The residue to get your bearings from is a lysine near the target's C terminus, sitting just ahead of a proline in a greasy helical stretch. The target is a phage tail assembly protein from Arcobacteraceae, possibly just one domain of it, and the binder is an antibody Fv. Every structure and outcome here is a model's prediction, plausible but unverified by experiment.

Target: MNSKNKKTVAYLGDQKLELSTPLKIGGKDITEIVIKEPKVKDLKAVSHIKDDLEQTITLIANKSGFTIDEVEDFPTHIYMKLQELVKPFLS

Starting Fv: VH: QVQLQQSGAELVRPGTSVKVSCKASGYSITDGLMQWIKQRPGQGLEWIGVIFPDLDLTDYNANFKGKATLTADKSSSIVYMQLSSLTSDDSAVYFCAREVYLGSVISFYWGQGTTLTVSS VL: DVVMTQTPLSLPVSLGDQASISCSSSQSIKEFLNFNSLHWYLQKPGQSPKLLIYKISKRQSGVPDRFSGSGSGTYFTLKISRVEAEDLGVYFCSQTDLMSWTFGGGTKLEIK

Co-folded model of the target and the binder:
Amino acid sequence: MNSKNKKTVAYLGDQKLELSTPLKIGGKDITEIVIKEPKVKDLKAVSHIKDDLEQTITLIANKSGFTIDEVEDFPTHIYMKLQELVKPFLS
Amino acid sequence: QVQLQQSGAELVRPGTSVKVSCKASGYSITDGLMQWIKQRPGQGLEWIGVIFPDLDLTDYNANFKGKATLTADKSSSIVYMQLSSLTSDDSAVYFCAREVYLGSVISFYWGQGTTLTVSS
Amino acid sequence: DVVMTQTPLSLPVSLGDQASISCSSSQSIKEFLNFNSLHWYLQKPGQSPKLLIYKISKRQSGVPDRFSGSGSGTYFTLKISRVEAEDLGVYFCSQTDLMSWTFGGGTKLEIK
């Protein structure tokens, strides 16, 4: 008997990363990054991308409102935390 | 560099509870997921569950629901696993572990393990 | 819900032999996102598992090239081209599936 309670995926809503030191993007000081909860269409939009990093960067860009070039310029530790924030949406 | 330092060995009696800690250094536990794994002597690895402290999310293997409880102290970067209603079947080594992705490169970090002996 | 099945459970060898270990999953492993894949570990007595191969076929830094991984879908293989004494121990396949991990039952590589 499968006793896991994960059959129903809960809606998590948008997630927010607060930045203790502002990130300068396009001449603006960014104090938070919001990742909107992906819909099926957002997953379809990146499904053809073969490179793992490019695929994940593109999904994050599409759901955060930053361009791919901007996400590629994030400090690595900020990007990695955003990457972890995406995982619960997809489980 | 990332390190996971676990609390020391425990010798406990049946029917009690124990709390094992995993202290993260080189990063904050709010940065992502942390996994817990059980291994009985001479046996395979068994996934217990996962915690994402920043989102207050936990998930458990069905076999450990009601047995294991994962909590965190974000300010000290420590994750705790509590095991309740201990029996001899709980005697095992317990590991905390974490994976970190950057592109196609994955780094895996394992604690050194905490040996739990439940004896009457 | 994924079940990982390893074969064989015990693999007796002579040093210098080729060894092959299989791992099958009850569900196809989908790698189109960066978070889902299959990995191989070696564990020696009293130690934490040591990563050998990640993302099916990528060798971890410091792992000799006699180790290779392959597979797709539901079936995966770890091969050791020439077994050395340091290779003895228990091998585990593992799936990372978003937030959770699943392990195979293990394969003990031991001397005949």

Numbering runs sequentially along each chain, with no antibody scheme applied. Binder residues are labelled heavy or light, and unlabelled ones belong to the target. The starting Fv, which the model cannot place confidently, is the first baseline.

Round 1 combines S to K at heavy position 104 with L to S at light position 98. Once these replacements are made, the predicted interaction is strengthened. A defined pose appears: heavy K104 in CDR-H3 forms a salt bridge with D51 and leans on L53, while light S98 in CDR-L3 hydrogen-bonds to the K87 backbone and rests against K87 and L90. Either could be responsible, and both enter the baseline.

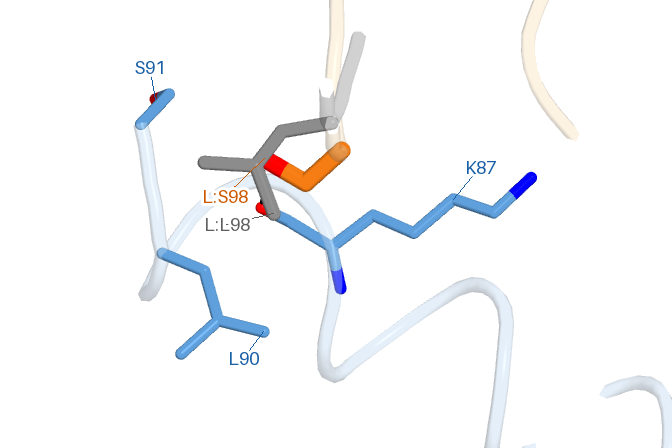
L to S at light position 98 beside K87, L90 and S91, with the old side chain gray, the new one orange and target residues blue. The close-ups each come from a single predicted structure, whose polar contacts are dashed; the text counts only contacts that most of the models share.

Round 2 tries L to I at heavy position 55 and S to L at light position 98, and predicted binding is far looser than the baseline's. The model no longer settles on a pose. Heavy L55 in CDR-H2 only grazes Q15 and P88, so I suspect the returning leucine, which has no hydroxyl to offer the K87 backbone. Neither replacement is kept.

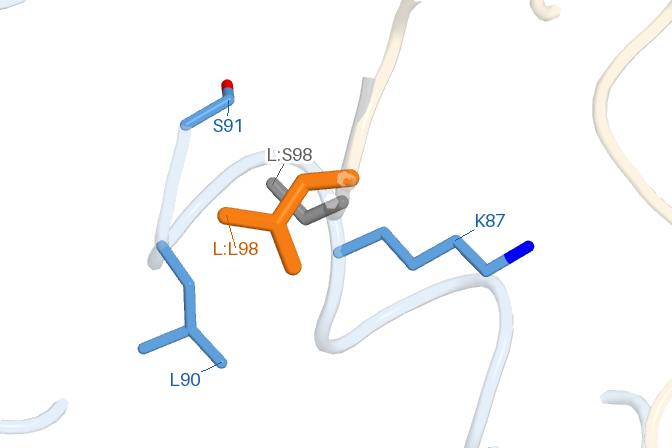
S to L at light position 98, with K87, L90 and S91.

Round 3 is L to E at heavy position 33, and the modelled interface comes out far worse. Heavy L33 in CDR-H1 lies against K87 and makes a backbone hydrogen bond to E84, whereas the variant has no reliable placement. Glutamate might look like a partner for K87, but it presumably sacrifices nonpolar packing and crowds E84 with like charge. Leucine stays.

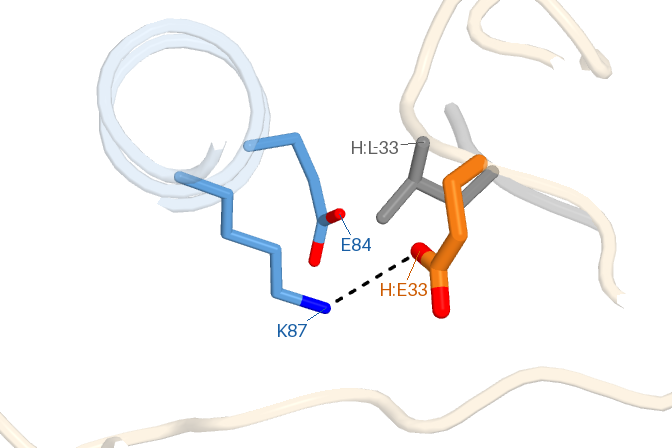
L to E at heavy position 33, with E84 and K87.

Round 4 makes G to T at heavy position 32, and what happens to predicted binding is that it goes down. The glycine hardly reaches E84, while threonine packs against it and adds a hydrogen bond. Heavy L102 also gains Y79, and light S98 bonds to the L90 backbone. However, the bridge from heavy K104 to D51 disappears, which may outweigh those gains. The baseline stands.

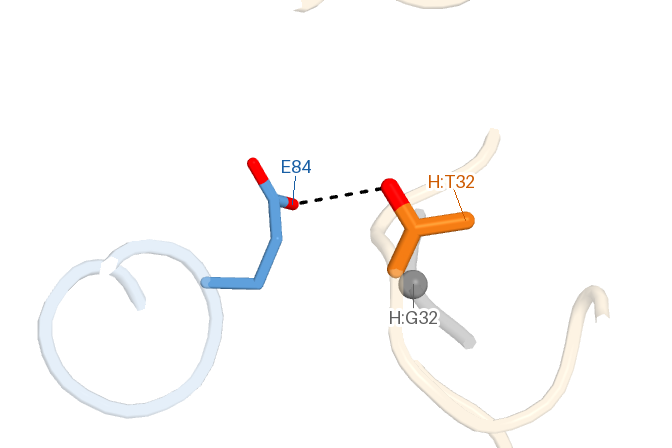
G to T at heavy position 32, next to E84.

Round 5 brings L to I at heavy position 57, F to L at light position 32 and S to D at light position 98. Expected affinity decreases sharply, and no trustworthy pose remains. In the baseline, heavy L57 covers P88, and light F32 in CDR-L1 sits among L43, V46, S47 and Q55. Leucine may underfill that patch, and aspartate cannot donate a hydrogen bond as serine can, but the causes are entangled. All three are dropped.

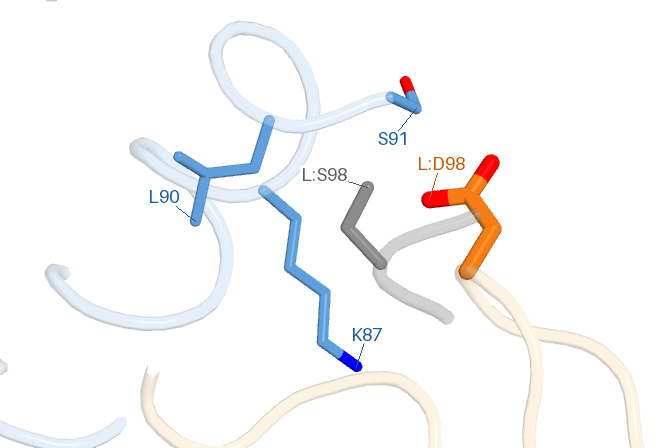
S to D at light position 98, with K87, L90 and S91.

Round 6 changes three heavy residues: F to V at position 52, L to I at position 102 and G to I at position 103. With these in place, the predicted interaction is badly undermined and the pose becomes uncertain. Heavy F52 normally spans E84, L85 and P88, a reach valine probably lacks. Heavy L102 meets T76 and M80, and heavy G103 brushes L53, so adjacent beta-branched residues could also strain that loop. Nothing carries forward.

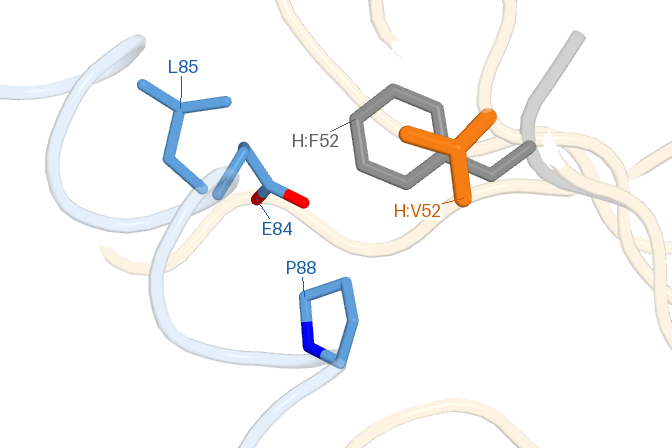
F to V at heavy position 52, with E84, L85 and P88.

Round 7 is Y to I at heavy position 101, which is predicted to bind tighter than the baseline. Tyrosine contributes only a backbone hydrogen bond to Q83. Isoleucine keeps that bond and packs against Q83 too, while light F35 picks up V86. The compact side chain seems to fit the helix surface better, and it joins the baseline.

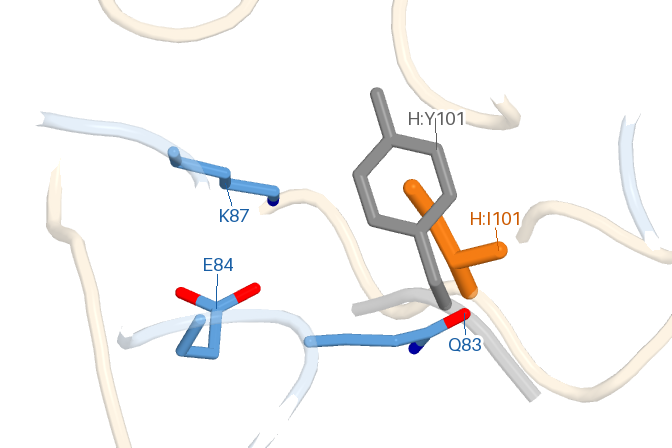
Y to I at heavy position 101, with Q83, E84 and K87.

Round 8 tries F to Y at light position 32, and the computed interface is worse than the baseline's. Phenylalanine touches V46, S47 and Q55, but tyrosine holds only Q55. The added hydroxyl likely fits poorly in this partly nonpolar spot and displaces the ring, so phenylalanine stays.

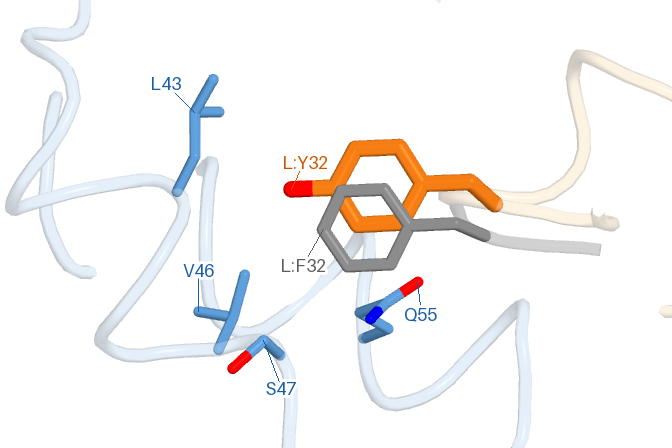
F to Y at light position 32, with L43, V46, S47 and Q55.

Round 9 pairs D to T at heavy position 31 with F to L at light position 32, and predicted binding goes down a long way. Heavy D31's salt bridge with K81 gives way to glancing contacts with M80, K81 and E84, and the new leucine merely skims L43 and Q55. The pose shifts and light L33 loses L90. Light E31 escapes the like charge of D52, apparently too little compensation. Both replacements are discarded.

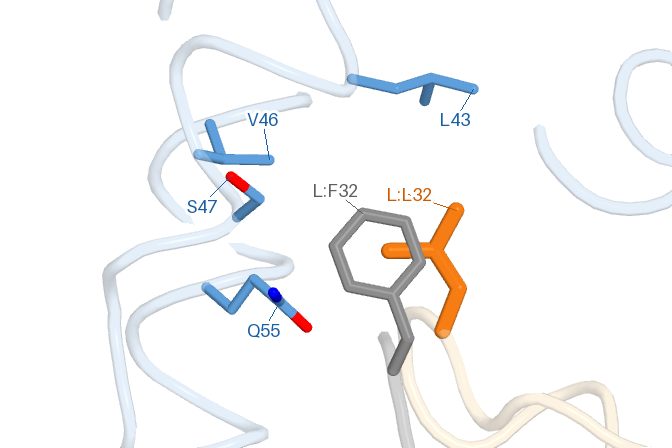
F to L at light position 32, with L43, V46, S47 and Q55.

Round 10 takes G to I at heavy position 103, N to R at light position 34 and S to G at light position 98. Modelled affinity decreases steeply, with no dependable pose. Light N34 sits against L53 with a backbone hydrogen bond to T56, where arginine may be too long, and glycine removes the hydroxyl beside K87. The isoleucine near L53 is another suspect. The baseline is unchanged.

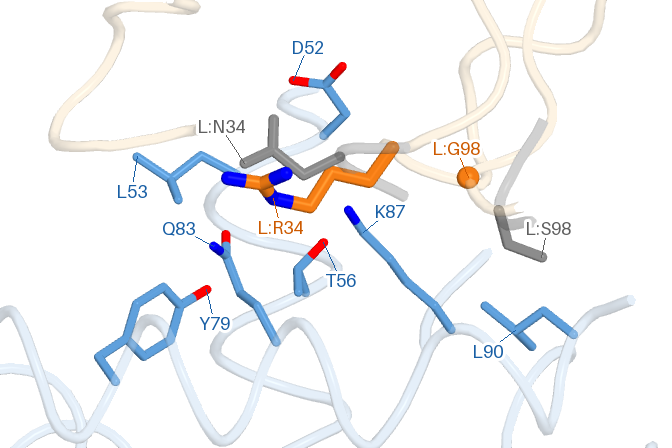
N to R at light position 34 and S to G at light position 98, laid onto the baseline pose near D52, L53, T56, K87 and L90.

Round 11 introduces D to N at heavy position 31 and L to N at light position 33. Once they are made, the predicted interaction is greatly weakened. Light L33 packs against Q55, L59 and L90 and bonds to Q55 through its backbone; in the shifted pose, asparagine reaches only S91. Heavy N31 rests on H77, leaving heavy D54 to take over K81, while heavy L33 loses K87 and heavy F52 loses L85. Removing a charge and a hydrophobic anchor together seems to let the Fv slide, and neither replacement is retained.

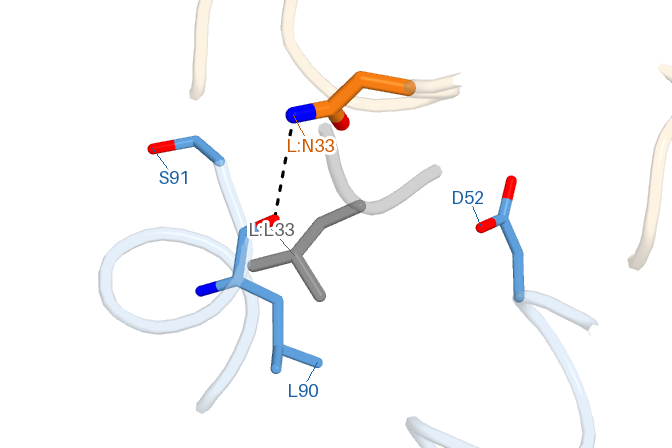
L to N at light position 33, with the old binder laid onto the new pose near D52, L90 and S91.

Round 12 has F to W at heavy position 52 and K to V at light position 55, and the result is expected to be much looser than the baseline. The model cannot place it with confidence. Tryptophan may be too bulky for the E84, L85 and P88 surface, and valine cannot reproduce the salt bridge from light K55 in CDR-L2 to D52. Both are set aside.

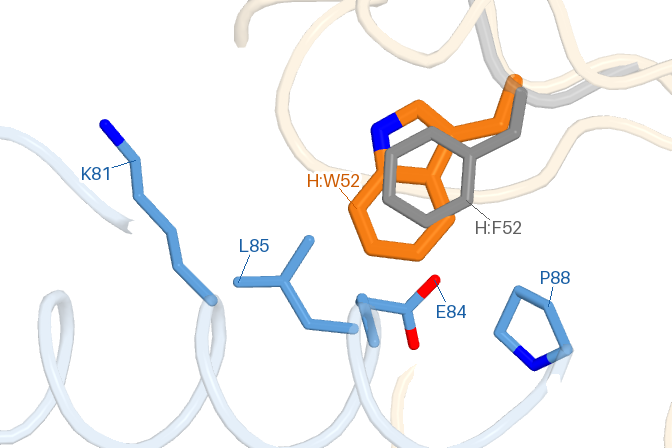
F to W at heavy position 52, laid onto the baseline pose near K81, E84, L85 and P88.

Round 13 tests L to V at heavy position 57 and N to D at light position 34, and the predicted interface is far worse. Valine only brushes P88 and L12. Aspartate keeps the T56 bond and adds hydrogen bonds to Q83 and the L53 backbone, but puts negative charge against D52. The bridges from heavy E99 to K87 and heavy K104 to D51 vanish, as does light L33's contact with L90. Repulsion plausibly contributes, and the baseline holds.

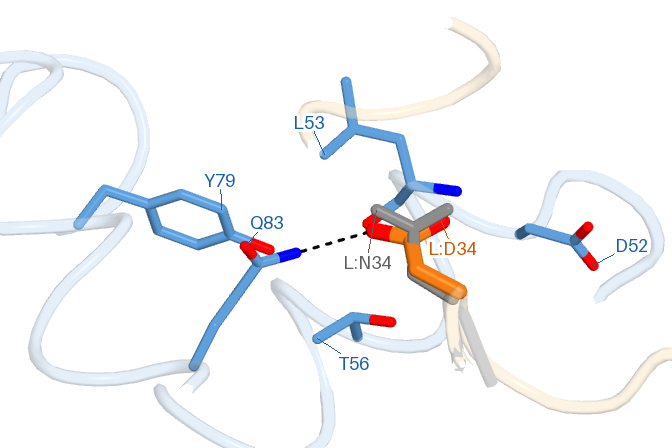
N to D at light position 34, with D52, L53, T56, Y79 and Q83.

Round 14 makes three heavy replacements: L to E at position 33, L to T at position 55 and G to R at position 103. Expected binding goes down drastically, and no clear pose emerges. The glutamate does this alone in round 3, so we learn little about threonine replacing the leucine on L85, or arginine beside L53. None is kept.

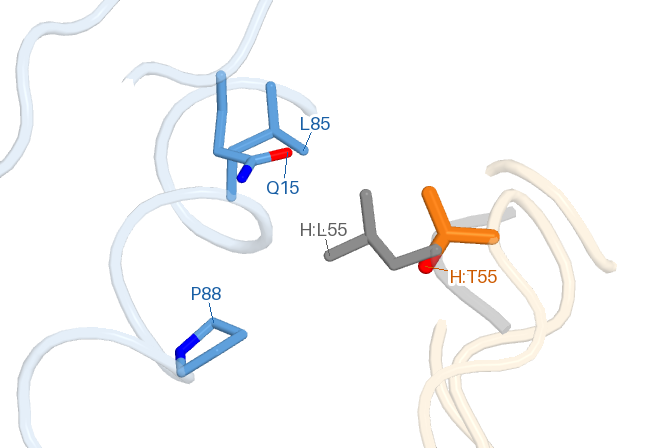
L to T at heavy position 55, laid onto the baseline pose near Q15, L85 and P88.

Round 15 uses G to R at heavy position 32 and F to M at heavy position 52. Predicted affinity decreases greatly, and the placement is unresolved. Arginine could in principle pair with E84, but round 4 suggests little tolerance for a side chain there. Methionine also gives up the flat ring over L85 and P88. The baseline remains.

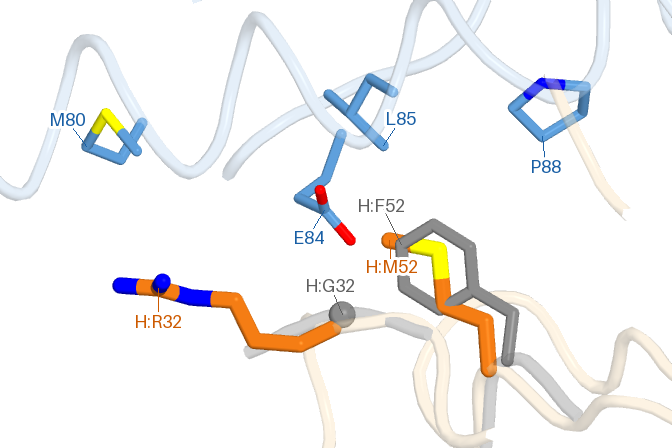
F to M at heavy position 52 and G to R at heavy position 32, with M80, E84, L85 and P88.

Round 16 combines L to Y at heavy position 102, G to L at heavy position 103 and N to S at light position 34. With these made, the predicted interaction is strengthened. Heavy Y102 keeps M80 but lets go of T76. Heavy L103 packs against L53 and Y79, where glycine hardly made contact. Light S34 gives up packing on L53 and hydrogen-bonds to T56 and the D52 backbone. Leucine and serine may be sharing that space more efficiently, though no single replacement can take the credit. All three are carried forward.

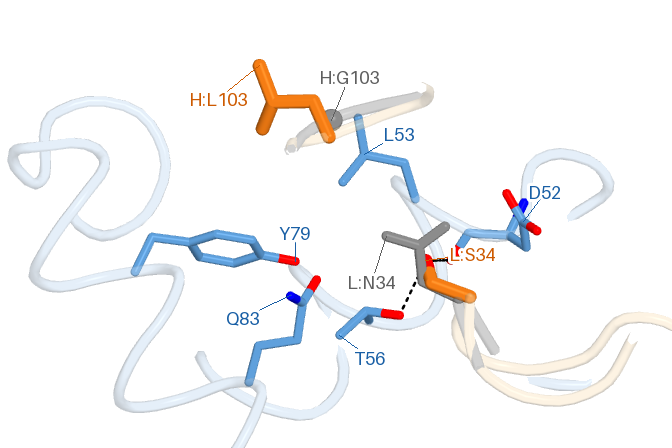
N to S at light position 34 and G to L at heavy position 103, with D52, L53, T56, Y79 and Q83.

That is the best design overall, combining rounds 1, 7 and 16. It has a confidently modelled interface and is predicted to bind far better than the start.

Final Fv: VH: QVQLQQSGAELVRPGTSVKVSCKASGYSITDGLMQWIKQRPGQGLEWIGVIFPDLDLTDYNANFKGKATLTADKSSSIVYMQLSSLTSDDSAVYFCAREVIYLKVISFYWGQGTTLTVSS VL: DVVMTQTPLSLPVSLGDQASISCSSSQSIKEFLSFNSLHWYLQKPGQSPKLLIYKISKRQSGVPDRFSGSGSGTYFTLKISRVEAEDLGVYFCSQTDSMSWTFGGGTKLEIK

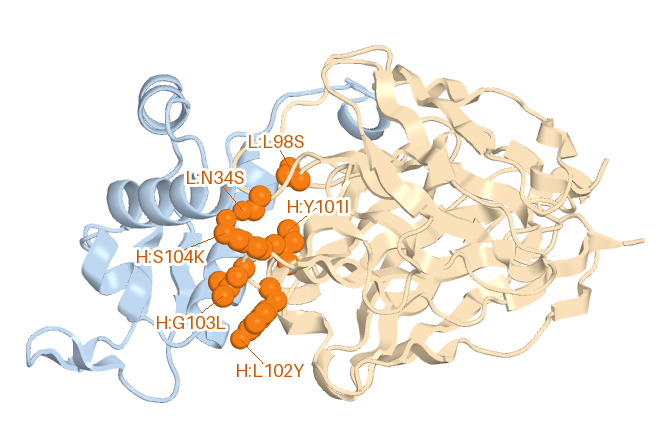
The whole final complex, with the target pale blue, the binder pale orange and side chains that differ from the start as orange spheres.

So what does this target want? The predictions favor hydrophobic cover along its helices: phenylalanine at light 32 by V46, leucine at light 33 against L59 and L90, phenylalanine at heavy 52 over L85 and P88, and compact isoleucine at heavy 101 on Q83. Leucine at heavy 103 and tyrosine at heavy 102 extend that cover to L53, Y79 and M80. K87 is surrounded, with heavy L33, light F35 and light M99 packing against it and heavy E99 meeting its charge. The other salt bridges run from heavy D31 to K81, heavy K104 to D51 and light K55 to D52. Small, neutral serines at light 34 and 98 suit the target's accessible backbone.

The predictions argue against an acid at heavy 33, a hydroxyl on the ring at light 32, and replacing the glycine at heavy 32. With less certainty, since those replacements come in groups, they also disfavor resizing heavy F52, making light L33 polar and adding negative charge near D52. Be wary of any new hydrogen bond that arrives at the cost of an existing salt bridge.